# Designing a nanobody against an MmcQ/YjbR family protein

The target is a putative DNA-binding protein of the MmcQ/YjbR family, from the Bacteroidota/Chlorobiota group.

Target sequence: MSVEEIQNICRQLPTVTEDIKWGHDLVFSVGEKMFCVVGLDQSPTTASFKVRDDEFEEISNSPGFKPAPYVARYKWVLIEDVNKMKKADWEKYLLQSYELVKNKLPLKVRK

Starting nanobody, numbered sequentially rather than by an antibody scheme: QVQLVESGGGLVQAGDSLRVSCAGSGFDFDIYIMGWFRQAPGKEREFVASISDSGRAKYADSVRGRFTISRDNAESMMYLQMNSLKPEDTAVYYCAAVHIAVDDDTDEDEYDYWGQGTQVTVSS

Predicted structure:
């Protein structure tokens, strides 16, 4: 899984914006709230995203995953190597994170 | 260690303007939403304004159009410009900070770091 492939998945989602933040992270947002962060300065490349409350403990304790630093209380996980997950799983989790974040936006910014 | 220090409070007359400031240290200011809350005597603390890492602001209805929140990430500073002040704006004003991943930056219970407050008193 490459950074370009992650970008292609996120760009298919409605109203997604992307930006480089904090000097080195590629951040994908909906309604000005982030739903995926790619650590471009990491080797191997890392990524973080939001998961459901009911799956957070299992995923964050799985091999190759951990609770995302600073944001675990918001149910974010970090994958330590983006190549440790299949494209189909990336498509599933990126869509899920996008929807989780979008559904918590005020109604007037969801569009 | 994390510190938030408010300044600029004081006694003013109704209709006056006042600018309060908050200096942040001990954390990465750029990845935090900054907020102003206020508490009048005998009242619950209430949301006044917040500003995202990118500068997008939110305001309580009671202050919208009169107050302007701003931030300077290079200096780790946040400001609240308060115009057309009313006696009901009299309160202790608190600076607060929460990570940008928060769900609701208008909810005081979400905020991690708090300043000691600065008193603003508006006489009639």
């Amino acid at each position: 899984m490459s950074v370009e492939e992650i970008q292609n998945i996120c760009r298919q989602l409605p109203t997604v914006t992307e930006d480089i933040k904090w000097g080195h992270d590629l951040v994908f947002s909906v309604g000005e709230k982030m739903f995926c962060v790619v650590g471009l300065d990491q080797s191997p490349t890392t990524a973080s995203f939001k998961v459901r409350d009911d799956e957070f403990e299992e995923i964050s304790n799985s091999p190759g995953f951990k609770p995302a630093p600073y944001v675990a209380r918001y149910k974010w996980v970090l994958i330590e190597d983006v190549n440790k997950m299949k494209k189909a799983d990336w498509e599933k989790y990126l869509l899920q994170s996008y929807e989780l974040v979008k559904n918590k936006l005020p109604l007037k910014v969801r569009k | 260690q994390v510190q938030l220090v408010e300044s600029g409070g004081g006694l003013v007359q109704a209709g006056d303007s006042l600018r309060v400031s908050c200096a942040g240290s001990g954390f990465d200011f750029d990845i935090y939403i900054m907020g102003w809350f206020r508490q009048a005597p005998g009242k619950e603390r209430e949301f006044v304004a917040s500003i995202s890492d990118s500068g997008r602001a939110k305001y309580a209805d009671s202050v919208r159009g009169r107050f302007t929140i701003s931030r300077d990430n290079a200096e780790s500073m946040m400001y609240l410009q308060m115009n057309s002040l009313k006696p009901e704006d009299t309160a202790v004003y608190y600076c607060a900070a929460v990570h940008i991943a928060v769900d609701d930056d208008t909810d005081e219970d979400e905020y991690d770091y708090w300043g000691q407050g600065t008193q603003v008193t508006v006489s009639s």

All structures here are computed, as is every verdict on whether a change strengthens, weakens or maintains binding; nothing is measured.

## CDR3 and the strand at target K33

Trial 1 is V102->Y. In the binder's CDR3, V102 makes a backbone hydrogen bond to target K33 and packs against target Y74. Under this change, predicted binding is worse, and the starting design remains the incumbent. No reliable bound arrangement emerges, but the ring may be too large where the backbone comes so close to the target.

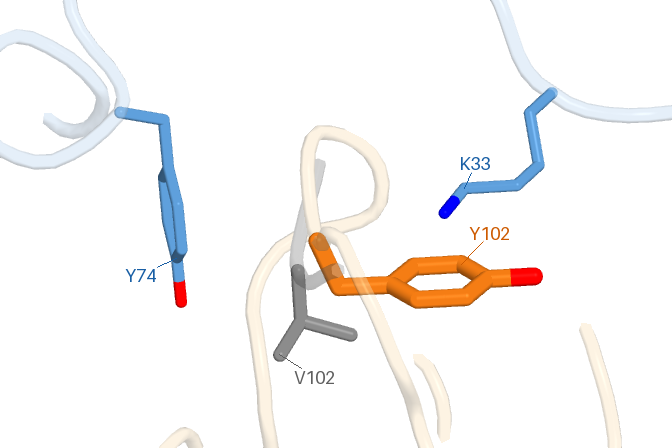
Binder V102->Y beside target K33 and Y74, with the old side chain gray, the new one orange and target residues blue. Each close-up shows one of several predicted models, with close polar atoms joined by dashes; some don't hold up in repeat predictions, and the text doesn't count them.

Trial 2 is I33->W + V98->W. I33 in CDR1 grazes target K33, and V98 in CDR3 grazes target R73 and Y74. The computed outcome against the incumbent is a loss, and the pair is dropped. The binder's placement becomes uncertain. Either tryptophan might crowd the interface or distort its own loop.

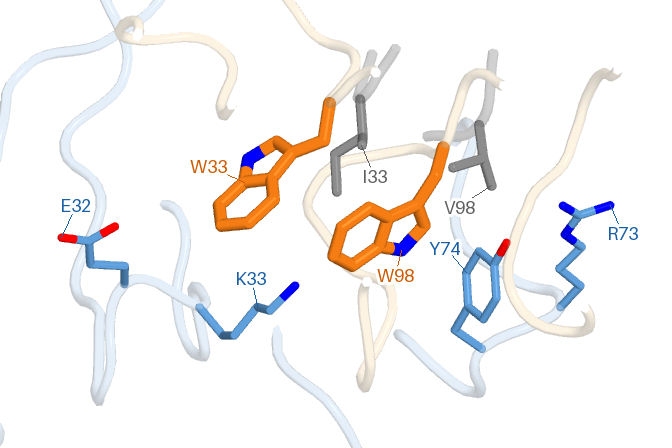
Binder I33->W + V98->W near target E32, K33, R73 and Y74.

Trial 3 is I100->V, at a CDR3 residue that lies against target W22 and M34. The variant is modelled as an improved binder and becomes the incumbent. Valine keeps both contacts, and D53 in the binder's CDR2 gains a hydrogen bond to target W22. Removing one carbon may let the surfaces settle together more comfortably.

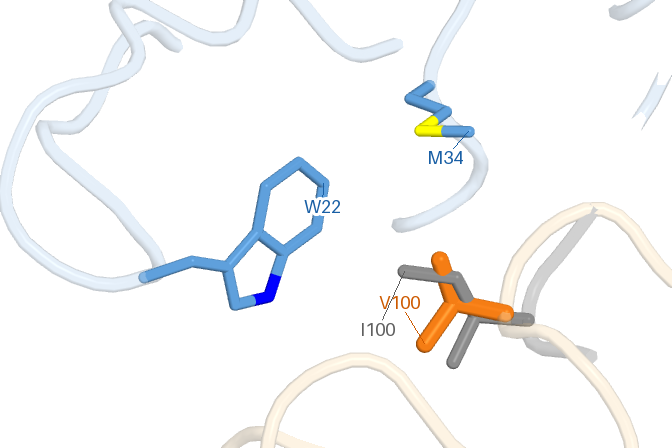
Binder I100->V with target W22 and M34.

## Target W22 and the charged residues

Trial 4 is I31->M + R56->T. I31 in CDR1 packs against target W22, while R56 in CDR2 rests on target E32 and forms a salt bridge with it. Given both changes, the binder is expected to bind better, so both are carried forward. Methionine stays on W22, and threonine keeps the packing on E32 but trades the salt bridge for a hydrogen bond. A flexible methionine may fit the ring better, or a short polar group may cost less to immobilize than arginine. The trial cannot separate these effects.

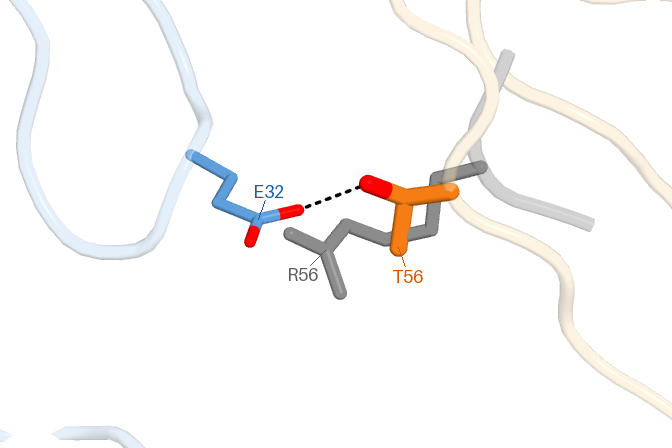
Binder R56->T beside target E32.

Trial 5 is V100->F + D112->E. V100 touches target W22 and M34, and D112, late in CDR3, forms a salt bridge with target R73. The prediction is that the pair leaves the binder holding less tightly, so the incumbent stands. Yet contacts are added. F100 also reaches target W76 and makes a backbone hydrogen bond to K33, and binder A101 meets W76 too. E112 keeps its salt bridge, packs against R73 and hydrogen-bonds to target Y74. More contacts need not mean a better fit, perhaps because larger side chains bring strain.

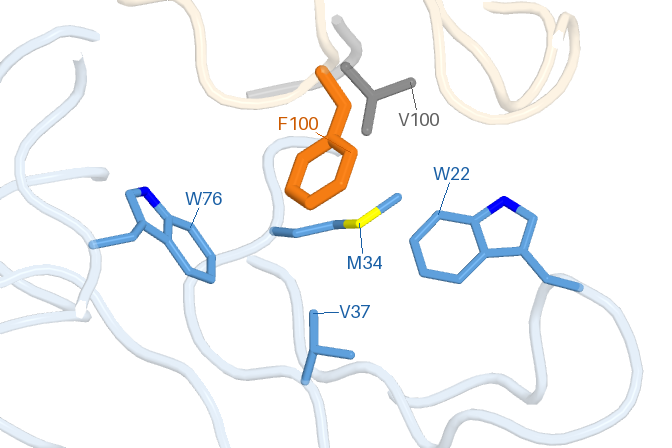
Binder V100->F among target W22, M34, V37 and W76.

Trial 6 is D30->E. This CDR1 residue lies against target W22 and makes a backbone hydrogen bond to it. Predicted binding is essentially unaffected, and D30 stays. Glutamate preserves both interactions, plausibly because a backbone bond depends little on side-chain length.

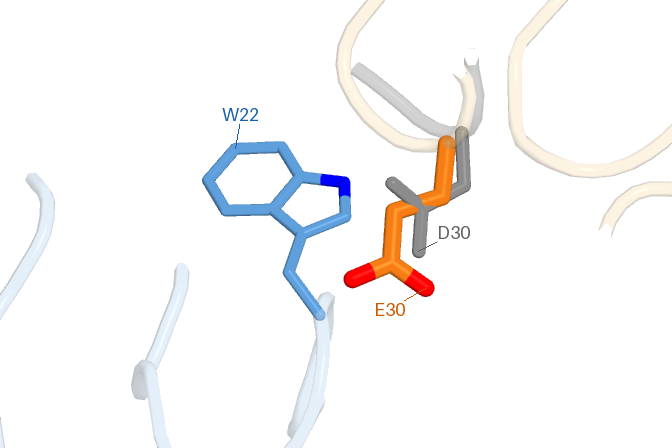
Binder D30->E beside target W22.

Trial 7 is D53->E + D103->E. D53 forms a salt bridge with target K21. D103 in CDR3 bridges to target K50 and K104 and packs against the latter, a helix residue. The computed result is a loss, and both aspartates are retained. E53 still pairs with K21, while E103 keeps the K50 bridge and K104 packing but loses the K104 bridge. Reach may matter as well as charge, though either change could be responsible.

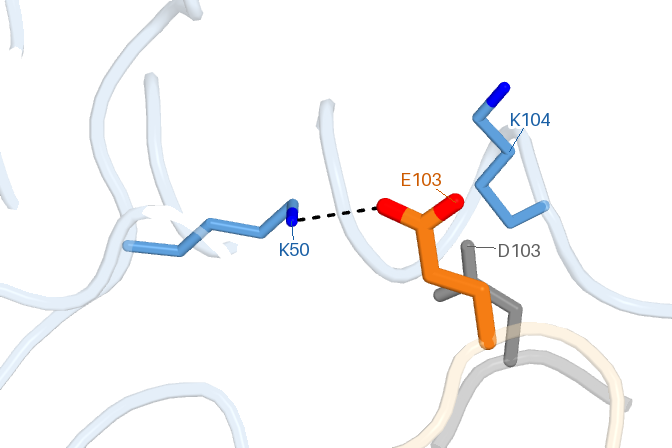
Binder D103->E with target K50 and K104.

## The CDR3 stem and neighbouring CDR1

Trial 8 is V98->W + H99->F. V98 only brushes target R73 and Y74, whereas H99 packs against target V71. The variant is modelled as a severely compromised binder and is discarded. It finds no dependable position on the target. Both variants containing W98 have now lost ground, which casts suspicion on bulk there, although neither tests it alone.

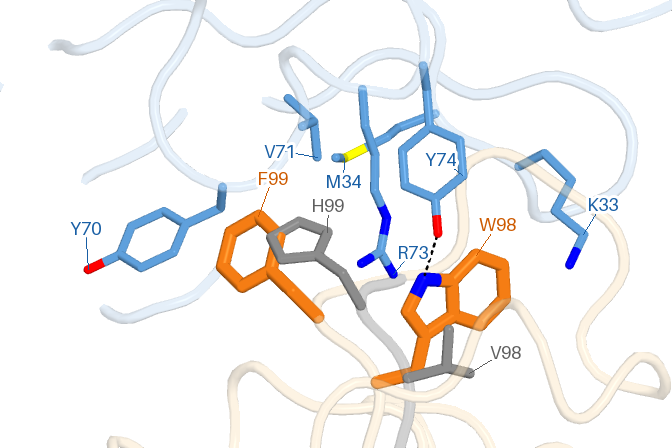
Binder V98->W + H99->F near target M34, Y70, V71, R73 and Y74.

Trial 9 is D112->E by itself, lengthening the salt-bridge partner of target R73. With this change, the binder is expected to bind about as before, and D112 stays. Glutamate again keeps the bridge, packs against R73 and hydrogen-bonds to target Y74. Either acid seems adequate, which points to V100->F as the likely cause of the loss in trial 5. Position 100 appears to favor a compact side chain.

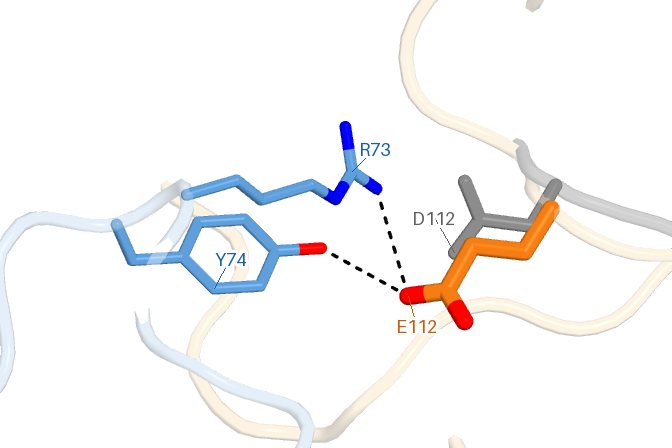
Binder D112->E with target R73 and Y74.

Trial 10 is D28->P + H99->V. D28 in CDR1 has no persistent contact with the target, and H99 rests on target V71. The pair is predicted to tighten binding and joins the incumbent. P28 packs against target Y70, as binder M31 now does, and V99 touches both V71 and Y74 of the target. Nonpolar side chains suit this largely aromatic loop, and proline may also stiffen CDR1. Neither change is tested alone here.

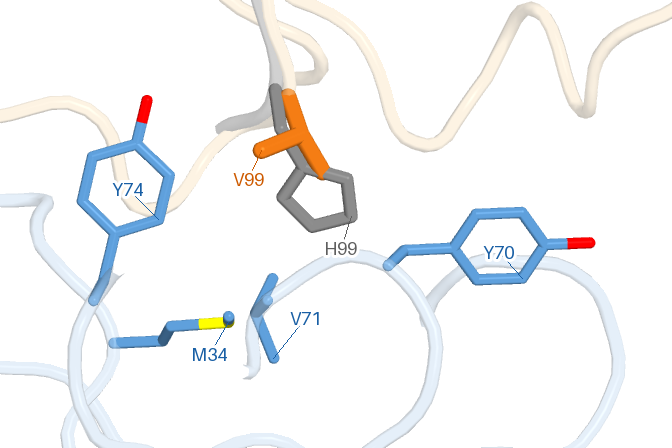
Binder H99->V among target M34, Y70, V71 and Y74.

Trial 11 is M31->G, at a residue that now spans target W22 and Y70. Under this change, computed binding is far worse, and methionine is kept. Glycine loses Y70 and hardly reaches W22, and a new hydrogen bond from binder E110 to target Y74 does not compensate. The methionine side chain probably supplies important packing against the two rings, and glycine may also loosen the loop.

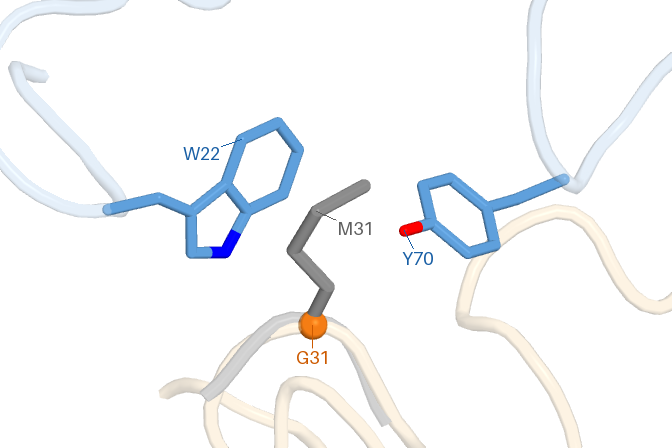
Binder M31->G with target W22 and Y70.

Trial 12 is Y32->E + A101->L. Y32 in CDR1 grazes target Y70, and A101 in CDR3 sits against target V71 and Y74. The predicted outcome is a large loss, leaving the incumbent in place. No trustworthy complex is obtained. Leucine may overfill the space that alanine occupies, or glutamate may put a charge where an aromatic ring supported the loops.

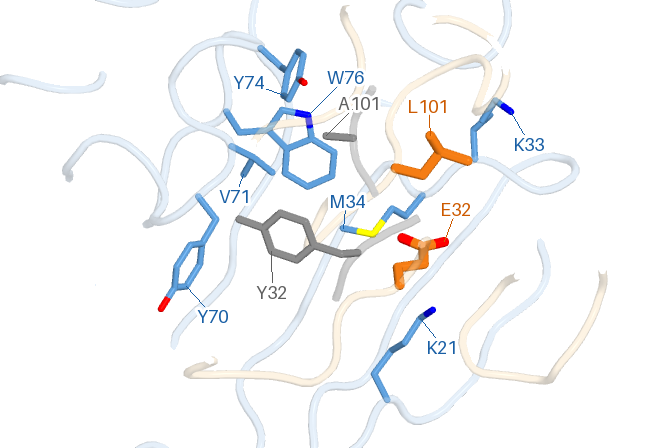
Binder Y32->E + A101->L near target K33, M34, Y70, V71, Y74 and W76.

Trial 13 is D30->S + V102->L. D30 packs against target W22 and V102 against target Y74, and they make backbone hydrogen bonds to W22 and K33 respectively. The variant is modelled as a much poorer binder and is set aside. Its position on the target is unresolved. As with tyrosine in trial 1, a larger residue at 102 may disturb the backbone pairing, but losing the acid at 30 could also contribute.

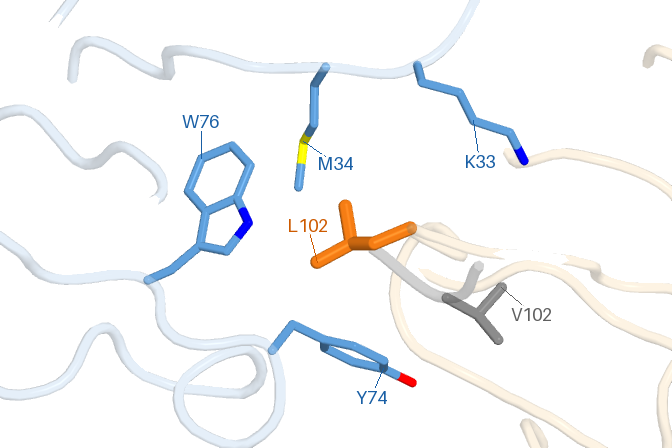
Binder V102->L near target K33, M34, Y74 and W76.

Trial 14 is V99->I, at the residue lying against target V71 and Y74. Given isoleucine, the binder is expected to bind much as it did, so valine remains. I99 keeps both contacts and extends to target Y70. The site seems to accept either branched nonpolar side chain, with no evident reward for the extra carbon.

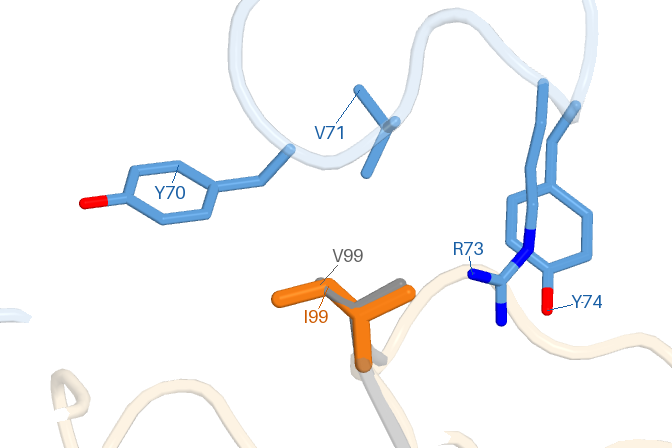
Binder V99->I among target Y70, V71, R73 and Y74.

## The target loop from Y70 to Y74

Trial 15 is E110->I + D112->N. Both CDR3 residues engage target R73, E110 through a backbone hydrogen bond and D112 through its salt bridge. The prediction is that the pair leaves the binder holding far less tightly, and both acids are retained. I110 merely brushes target Y74, and N112 hydrogen-bonds to Y74. Both links to R73 are gone, suggesting that this arginine needs a negatively charged partner, although the share due to each change is unknown.

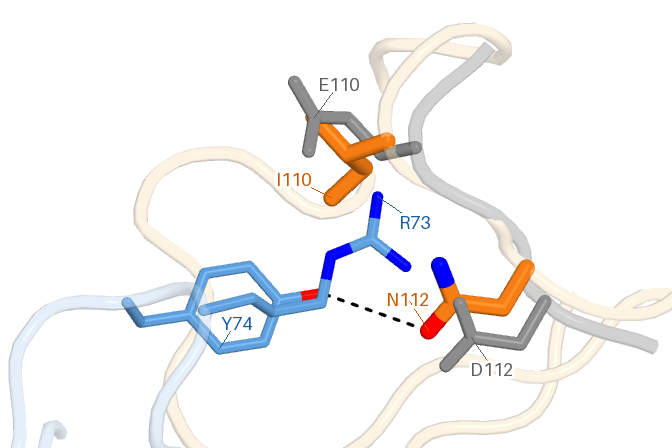
Binder E110->I + D112->N with target R73 and Y74.

Trial 16 is M31->G + V99->H. M31 touches target W22 and Y70, and V99 touches target V71 and Y74. Under these changes, predicted binding is much worse, and neither is adopted. G31 scarcely meets W22, and H99 keeps only V71. Since M31->G alone already causes a large predicted loss, this trial says little about histidine.

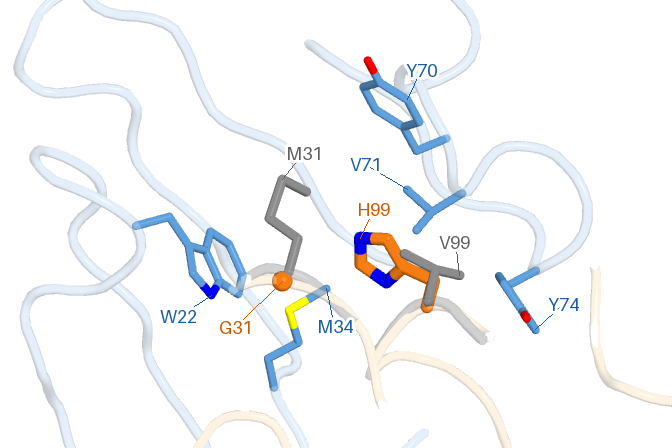
Binder M31->G + V99->H among target W22, M34, Y70, V71 and Y74.

Trial 17 is V98->T, at the residue that lightly touches target R73 and Y74. The computed outcome is a loss, so V98 stays. Threonine makes the same faint contacts. Elsewhere, binder V99 gains packing on target Y70, binder D103 packs against target Y74, and binder E110 hydrogen-bonds to Y74. These contacts do not explain the result. Valine may support the shape of CDR3 in a way that neither polar threonine nor bulky tryptophan can.

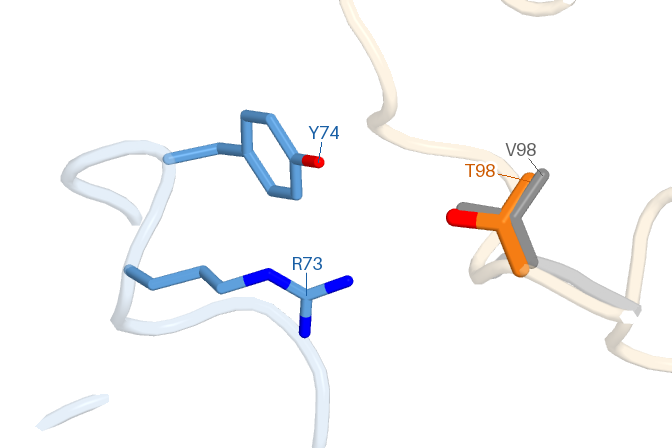
Binder V98->T beside target R73 and Y74.

## What the target wants from a binder

The best design is the incumbent from trial 10, carrying D28->P + I31->M + R56->T + H99->V + I100->V. It is predicted to bind far better than the starting nanobody, and its interface is modelled with confidence.

Final sequence: QVQLVESGGGLVQAGDSLRVSCAGSGFPFDMYIMGWFRQAPGKEREFVASISDSGTAKYADSVRGRFTISRDNAESMMYLQMNSLKPEDTAVYYCAAVVVAVDDDTDEDEYDYWGQGTQVTVSS

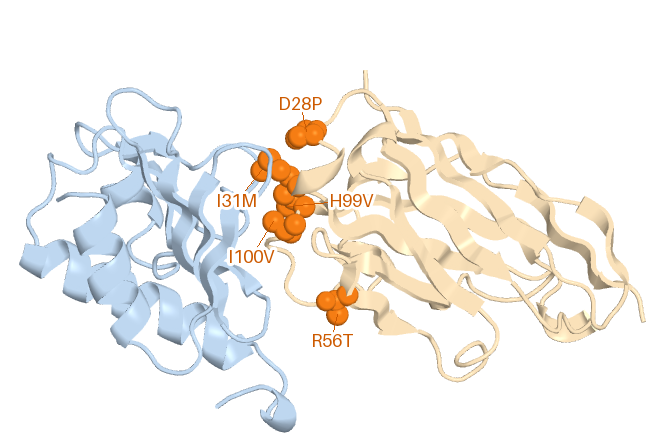
The whole final complex, with the target pale blue, the binder pale orange and the side chains that differ from the start as orange spheres.

The predictions favor close-fitting nonpolar side chains against target W22, M34, Y70, V71 and Y74. In the binder's CDR1, M31 spans W22 and Y70, with P28 also on Y70. In CDR3, the preferred residues are valine or isoleucine at 99, valine at 100, alanine at 101 and valine at 102, whose backbone bonds to target K33. Valine is also favored at 98, despite its slight contact.

Around this core, the predictions favor acids facing the target's basic residues: D53 for K21, D103 for K104, and aspartate or glutamate at 112 for R73, supported by the backbone bond from E110. Either acid serves at binder position 30, against target W22, and the neutral T56 is a sufficient partner for target E32.

The computed losses argue against glycine at binder position 31, threonine at 98, and bulky side chains at 98 and 100 through 102. They also argue against removing the acids at 110 and 112 together, or lengthening those at 53 and 103 together. Several of these warnings rest on paired changes and are less certain for any single position. Throughout, a good fit appears to count for more than additional contacts.